Tuning a minibinder against a bacterial DinB-like protein

The target was a bacterial DinB-like domain-containing protein, with this sequence: MEAHLPTSFIRHPGLSGPFGALMDEYARAAEELCGVVERFDPARFVAERASSNPSTVSPHAICVHVCGAAHRYAHYICKARGVDFVERYELEPSRLGSPQDVRGLLAEAIMFTEATVEPLVRATEEEVQAISFTVRWGPRYDPEMLLEHAVCHLLRHRRQLERW

The starting design was a 73-residue minibinder: MDDWDEDDQEFREELLNLRIQRIARMLANASSEEALEKLMKYFKKREERRQAILDHFLNGDDDDDDDDDFFKF

Folding the sequences together gives this model.
Amino acid sequence: MEAHLPTSFIRHPGLSGPFGALMDEYARAAEELCGVVERFDPARFVAERASSNPSTVSPHAICVHVCGAAHRYAHYICKARGVDFVERYELEPSRLGSPQDVRGLLAEAIMFTEATVEPLVRATEEEVQAISFTVRWGPRYDPEMLLEHAVCHLLRHRRQLERW
Amino acid sequence: MDDWDEDDQEFREELLNLRIQRIARMLANASSEEALEKLMKYFKKREERRQAILDHFLNGDDDDDDDDDFFKF
Repeated sequence: MEAHLPTSFIRHPGLSGPFGALMDEYARAAEELCGVVERFDPARFVAERASSNPSTVSPHAICVHVCGAAHRYAHYICKARGVDFVERYELEPSRLGSPQDVRGLLAEAIMFTEATVEPLVRATEEEVQAISFTVRWGPRYDPEMLLEHAVCHLLRHRRQLERW
Repeated sequence: MDDWDEDDQEFREELLNLRIQRIARMLANASSEEALEKLMKYFKKREERRQAILDHFLNGDDDDDDDDDFFKF
């Protein structure tokens, strides 16, 4: 096994059921985002544009946000499950110096996510919904919805990077 | 300019297509009428909840606020 390169995001066989389907979608979204990111030359990757949001001033800033958020969502699932979590996870920006660093960092977050949802694979729909929570803008989420949110987040930012 | 960004329309279509493909895959694995009915009820129940996710990403959440206060328990 190659130890110095990120593993493929797509896994066979993966987890079963809805969590497995969502993890497959997450992996696919991550692969697509990395493909877009890895085409940036170094100067364009760090070049800033005017923006009111610090997370969107450059492709580098977007990628720091994306990788950090992927870890935060996994920690939120841990919080919902009542297991160890980091309340305010932040990715150290120095860990992401070039477009090629994104793949490994995102792989870490996705592997963590899979480990976090694996215990829920055999849970009933009722058991998963029982650990639901209210998000700050009103709706109730459960861990399945949170994982779907994470997938949508990757898709949104991949499209943002494609338009750069 | 349009009131509405063409990229937002394409994103909505992408999310819908992923949903359809997920449903089709799980339905293709249903082995009986009873399993199919249970699966359809599951999707309907989840779809009512999933609208909240779509609303979050499609209703002008410009700053993508995945910040520290995402969840309160």

The binder's two helices lay against a mostly helical site. Along it, the target offered acidic residues (E25, E144, E148), a less polar stretch (V151, C152, L155) and arginines (R156, R159, R163). The binder's acidic tail reached toward an aromatic pocket around the target's Y76, W137 and Y141. All structures and binding effects described here were computed, not measured. Each mutant was built on, and compared with, the best design so far, called the incumbent. Edits always refer to the binder.

The first mutant combined F11L and D64E. F11, in the first helix, had packed against the target's L155, R156 and R159, while D64 in the tail leaned on R156. Predicted affinity was lower, and the starting design stayed. The mutant could not be placed reliably on the target, leaving no contacts to explain the drop.

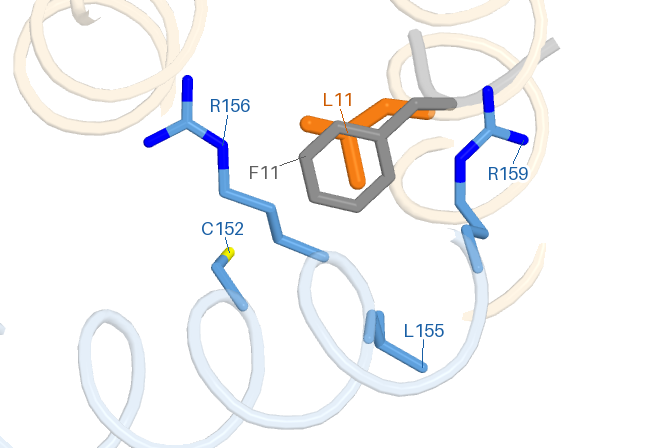
F11L near the target's L155, R156 and R159, with the old side chain gray, the new one orange and target residues blue. The close-ups each come from a single predicted structure, whose polar contacts are dashed; a bond that most other predictions lack is treated as absent in the text.

Next came L18M and R19F in the first helix. L18 had only grazed the target's E25 and L155, and R19 had no consistent partner. Predicted binding was greatly improved, and this mutant became the incumbent. M18 settled against the target's E25, V151 and L155, and F19 against E148 and C152. Together they probably buried surface that had been poorly covered, outweighing the salt bridges that the binder's D7, E10 and E14 lost with the target's R159. Their separate shares are unknown.

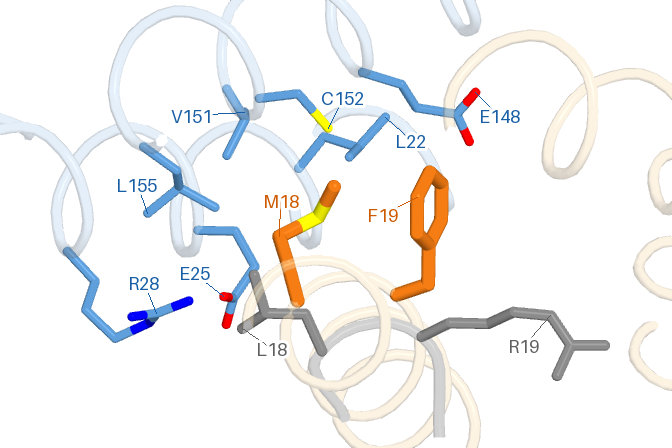
L18M and R19F with the target's E25, E148, V151, C152 and L155.

R22G was paired with K72R. R22 had lain across the target's P18, A21 and L22 and formed salt bridges with E144 and E148, while K72 rested on R136. The pair was predicted to destabilize the complex and was dropped. G22 merely brushed the target's E25, and R72 hardly reached R136. Losing a positive charge between two glutamates was a plausible cause, and glycine also tends to loosen a helix.

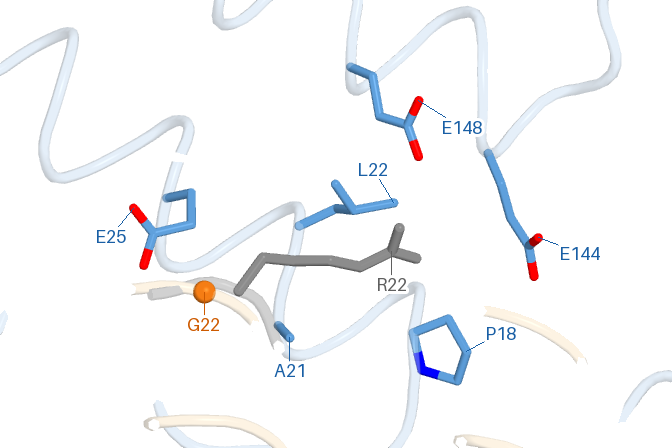
R22G with the target's P18, A21, L22, E144 and E148.

F57I and F71P replaced two phenylalanines. F57, in the second helix, had covered the target's H149, C152, H153 and R156, and F71 in the tail touched Y76, K79 and F133. This mutant underperformed in silico. I57 gained a backbone hydrogen bond to the target's R156 but lost H149, and P71 lost K79. Isoleucine may have been too short to span that patch, though the proline could also have contributed.

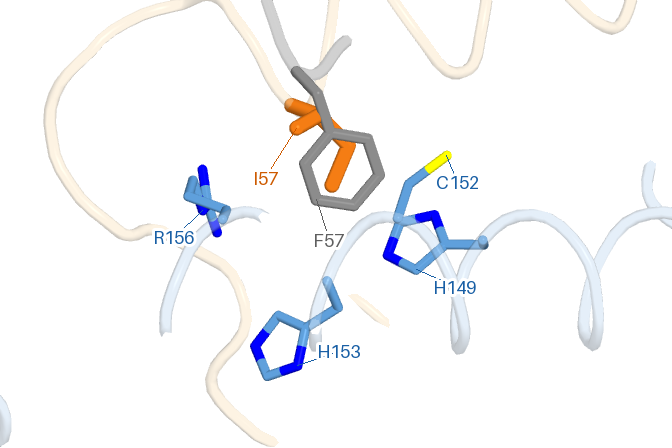
F57I with the target's H149, C152, H153 and R156.

R25S and M26I changed the far end of the first helix. R25 had packed on the target's A21 and paired with D24 and E25, while M26 covered G17, P18 and A21. Predicted affinity was much lower, so both were discarded. S25 made no lasting contact, and I26 no longer reached the target's G17. Thinner packing around the target's A21 may have mattered, as may the poorer helix-forming tendency of both replacements.

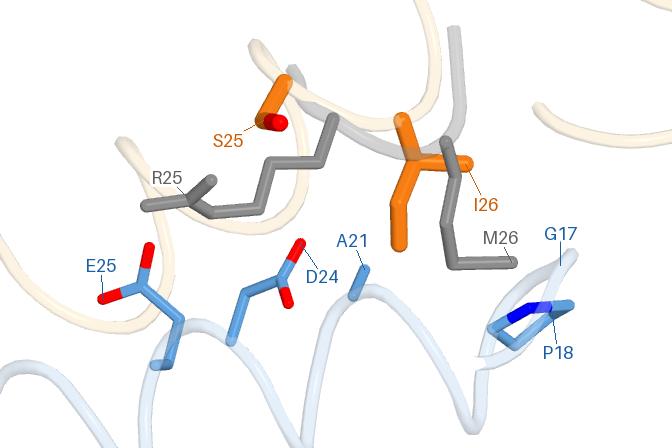
R25S and M26I with the target's G17, P18, A21, D24 and E25.

F11L returned, this time with D66G. F11 still sat on the target's L155, R156 and R159, and D66 had a salt bridge with R136. Predicted binding was essentially unchanged, and the incumbent stayed. L11 kept the target's R156 and R159 but lost L155, and G66 hydrogen-bonded to R136 through the backbone. Leucine therefore looked tolerable here, so the first mutant's drop may have reflected D64E or its different background.

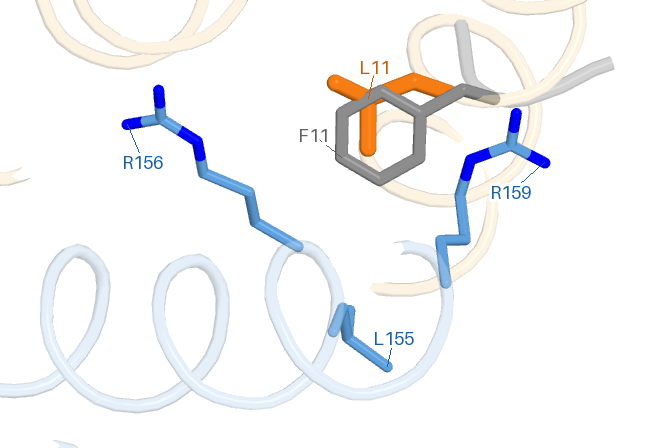
F11L with the target's L155, R156 and R159.

L15F and Y42D took one position from each helix. L15 had packed on the target's C152 and L155, while Y42 touched P18 and hydrogen-bonded to E144. The combination was expected to hurt and was not kept. F15 retained only the target's C152, the binder's F19 slipped off that residue, and D42 sat near the target's E125. Crowding by the new ring and repulsion between the acids were both plausible causes.

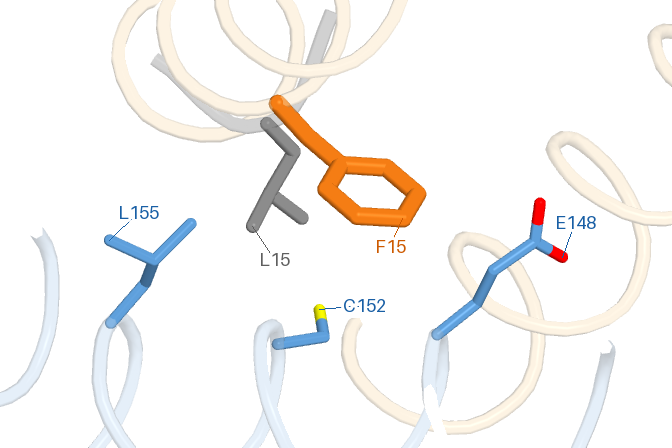
L15F with the target's E148, C152 and L155.

Then came R22K and F70D. R22 had bridged the target's E144 and E148, and F70 filled the aromatic pocket, touching Y73, Y76, W137, Y141 and their neighbors. The pair was predicted to stabilize the complex, and it became the incumbent. K22 preserved both salt bridges. D70 kept the backbone hydrogen bond to the target's R136 and added a salt bridge with it, while the binder's F71 moved into the vacated pocket. The tail apparently gained a charge pair without leaving the pocket empty, although the lysine may share the credit.

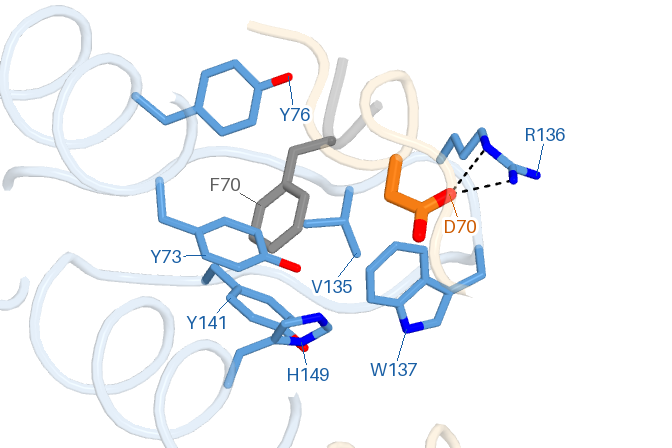
F70D with the target's Y73, Y76, R136, W137 and Y141.

D7I was tried with L39V. D7, early in the first helix, had a backbone hydrogen bond to the target's R159 and a salt bridge with R163. L39, in the second helix, had no regular target contact. Predicted binding was sharply reduced, and the incumbent held. I7 scarcely met either arginine, V39 stayed clear of the target, and the binder's L15 and M18 lost the target's L155. The aspartate may have anchored the helix, though valine could have disturbed the binder's own fold.

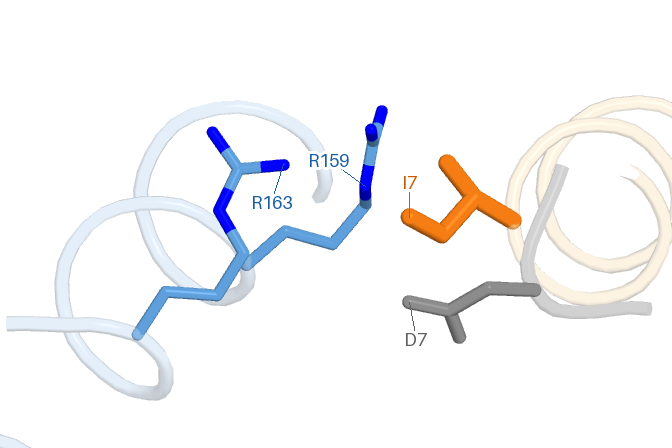
D7I with the target's R159 and R163, the old binder overlaid on the new pose.

Q21N came with F71P. Q21, in the first helix, had rested on the target's E25, and F71 now occupied the aromatic pocket. The mutant performed about like the incumbent in silico and did not replace it. N21 stayed on the target's E25 and added a hydrogen bond, while P71 had no stable contact. The contacts did not explain why losing so much packing cost so little.

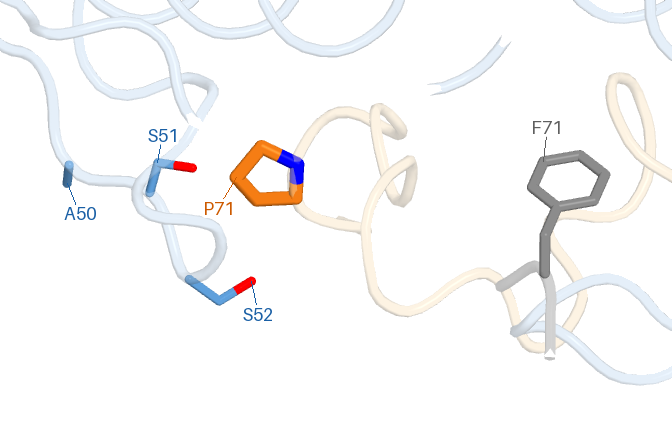
F71P with the target's A50, S51 and S52, the old binder overlaid on the new pose.

F71P was also combined with D3E. D3, near the N-terminus, had no fixed partner, whereas F71 lay among the target's Y76, W137 and Y141. Predicted affinity hardly moved, and neither edit was kept. Neither E3 nor P71 engaged the target steadily, and the binder's D70 lost its salt bridge to the target's R136. This repeat suggested that the pocket contact contributed less than its size implied.

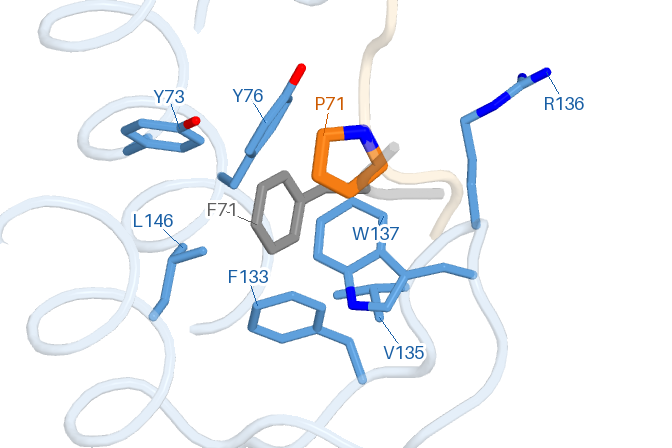
F71P with the target's Y73, Y76, F133, R136 and W137.

D62E and F73M both altered the tail. D62 had no persistent contact, and the terminal F73 lay on the target's Y76, K79, A80 and F133. The pair was expected to make little difference and was left behind. E62 just reached the target's Q160, and M73 kept its predecessor's partners except Y76. Methionine seemed an adequate hydrophobic substitute.

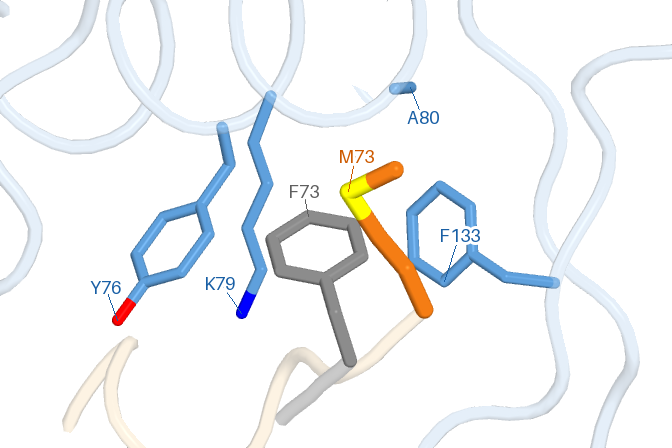
F73M with the target's Y76, K79, A80 and F133.

D65K and D69F replaced two tail aspartates. D65 had hydrogen-bonded to the target's H157, and D69 lightly touched Y76 and R136. Predicted binding stayed level, so the incumbent remained. K65 made a backbone hydrogen bond to the target's R136, and F69 entered the aromatic pocket as the binder's F71 gave up part of it. One ring probably just substituted for another.

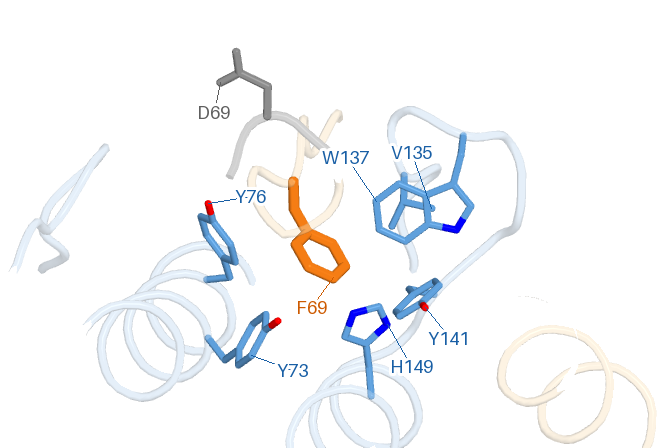
D69F with the target's Y73, Y76, W137 and Y141, the old binder overlaid on the new pose.

F57D was paired with D65N. F57 had spanned the target's H149, C152, H153 and R156, and D65 had bonded to H157. The edits were predicted to destabilize the complex severely and were rejected. No trustworthy binding mode emerged. Since position 65 had just tolerated lysine, the likelier cause was a small, charged side chain replacing the ring at 57, consistent with the decline seen alongside F57I.

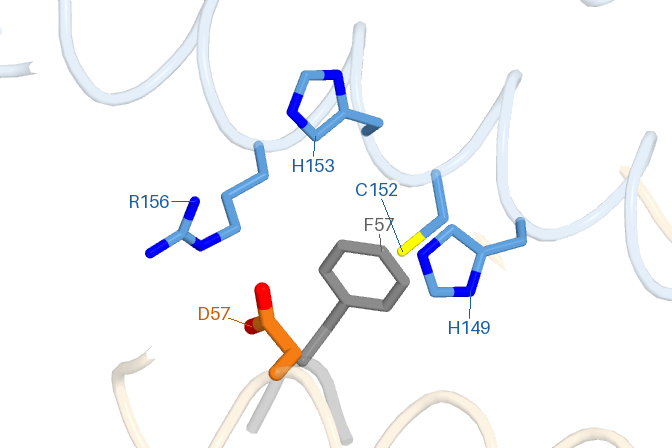
F57D with the target's H149, C152, H153 and R156.

D2S and D62E changed loop residues, neither of which had held a target contact. Predicted affinity was about the same, and the edits were not adopted. S2 and E62 also remained free, which probably explained the indifference.

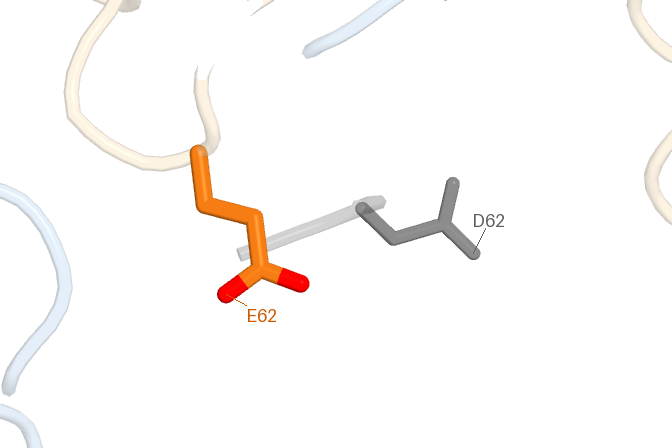
D62E with the old binder overlaid on the new pose and no target residue close enough to draw.

R25V was tested with F73Y. R25 had packed on the target's A21 and paired with D24 and E25, while F73 touched Y76, K79, A80 and F133. Predicted binding was again unchanged, and the incumbent stood. V25 kept only the target's A21, and Y73 of the binder lost steady contact. The salt bridges at position 25 thus looked dispensable, pointing to serine's lost packing or M26I as the source of the earlier large drop.

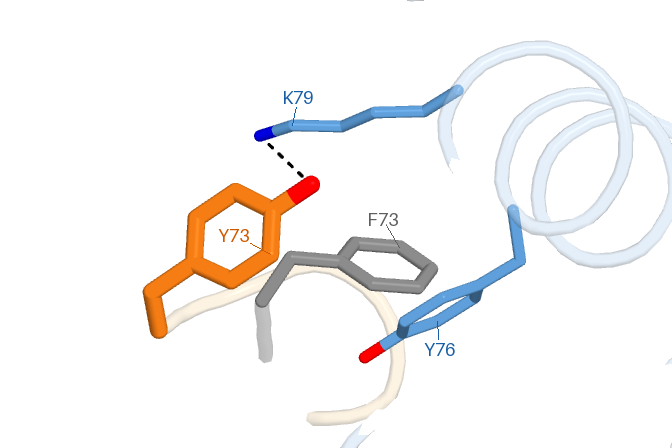
F73Y with the target's Y76 and K79, the old binder overlaid on the new pose.

The best design overall carried L18M, R19F, R22K and F70D. It far outperformed the start in silico, with a confidently modelled interface: MDDWDEDDQEFREELLNMFIQKIARMLANASSEEALEKLMKYFKKREERRQAILDHFLNGDDDDDDDDDDFKF

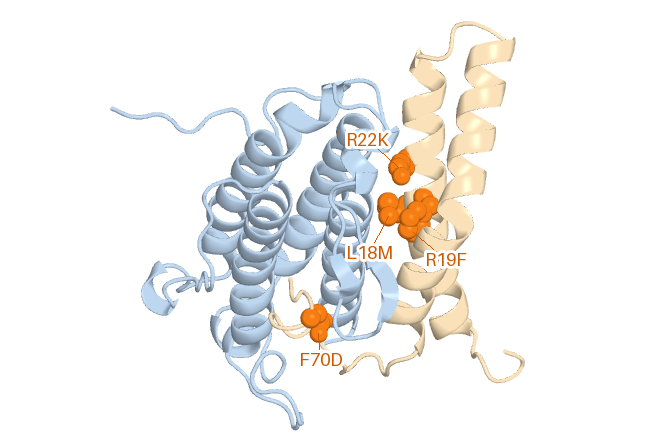
The final complex, with the target pale blue, the binder pale orange and the side chains changed from the start as orange spheres.

The predictions favor a binder whose helices cover the target's V151, C152 and L155 with hydrophobic side chains: leucine at 15, methionine at 18 and phenylalanine at 19. They also favor a phenylalanine at 57 across the target's H149 and H153, a long positive side chain at 22 between E144 and E148, and an aspartate at 7 facing R163. Binder residues M26 and Y42 look worth retaining. In the tail, an aspartate at 70 beside the target's R136 was part of a predicted gain, but the aromatic residues proved largely replaceable.

The changes to avoid, on these predictions, are glycine at 22, smaller or acidic residues at 57, an acid at 42 near the target's E125, extra bulk at 15, a hydrophobic residue at 7, and serine at 25 together with isoleucine at 26. Because every mutant carried two edits, these preferences for individual positions remain inferences.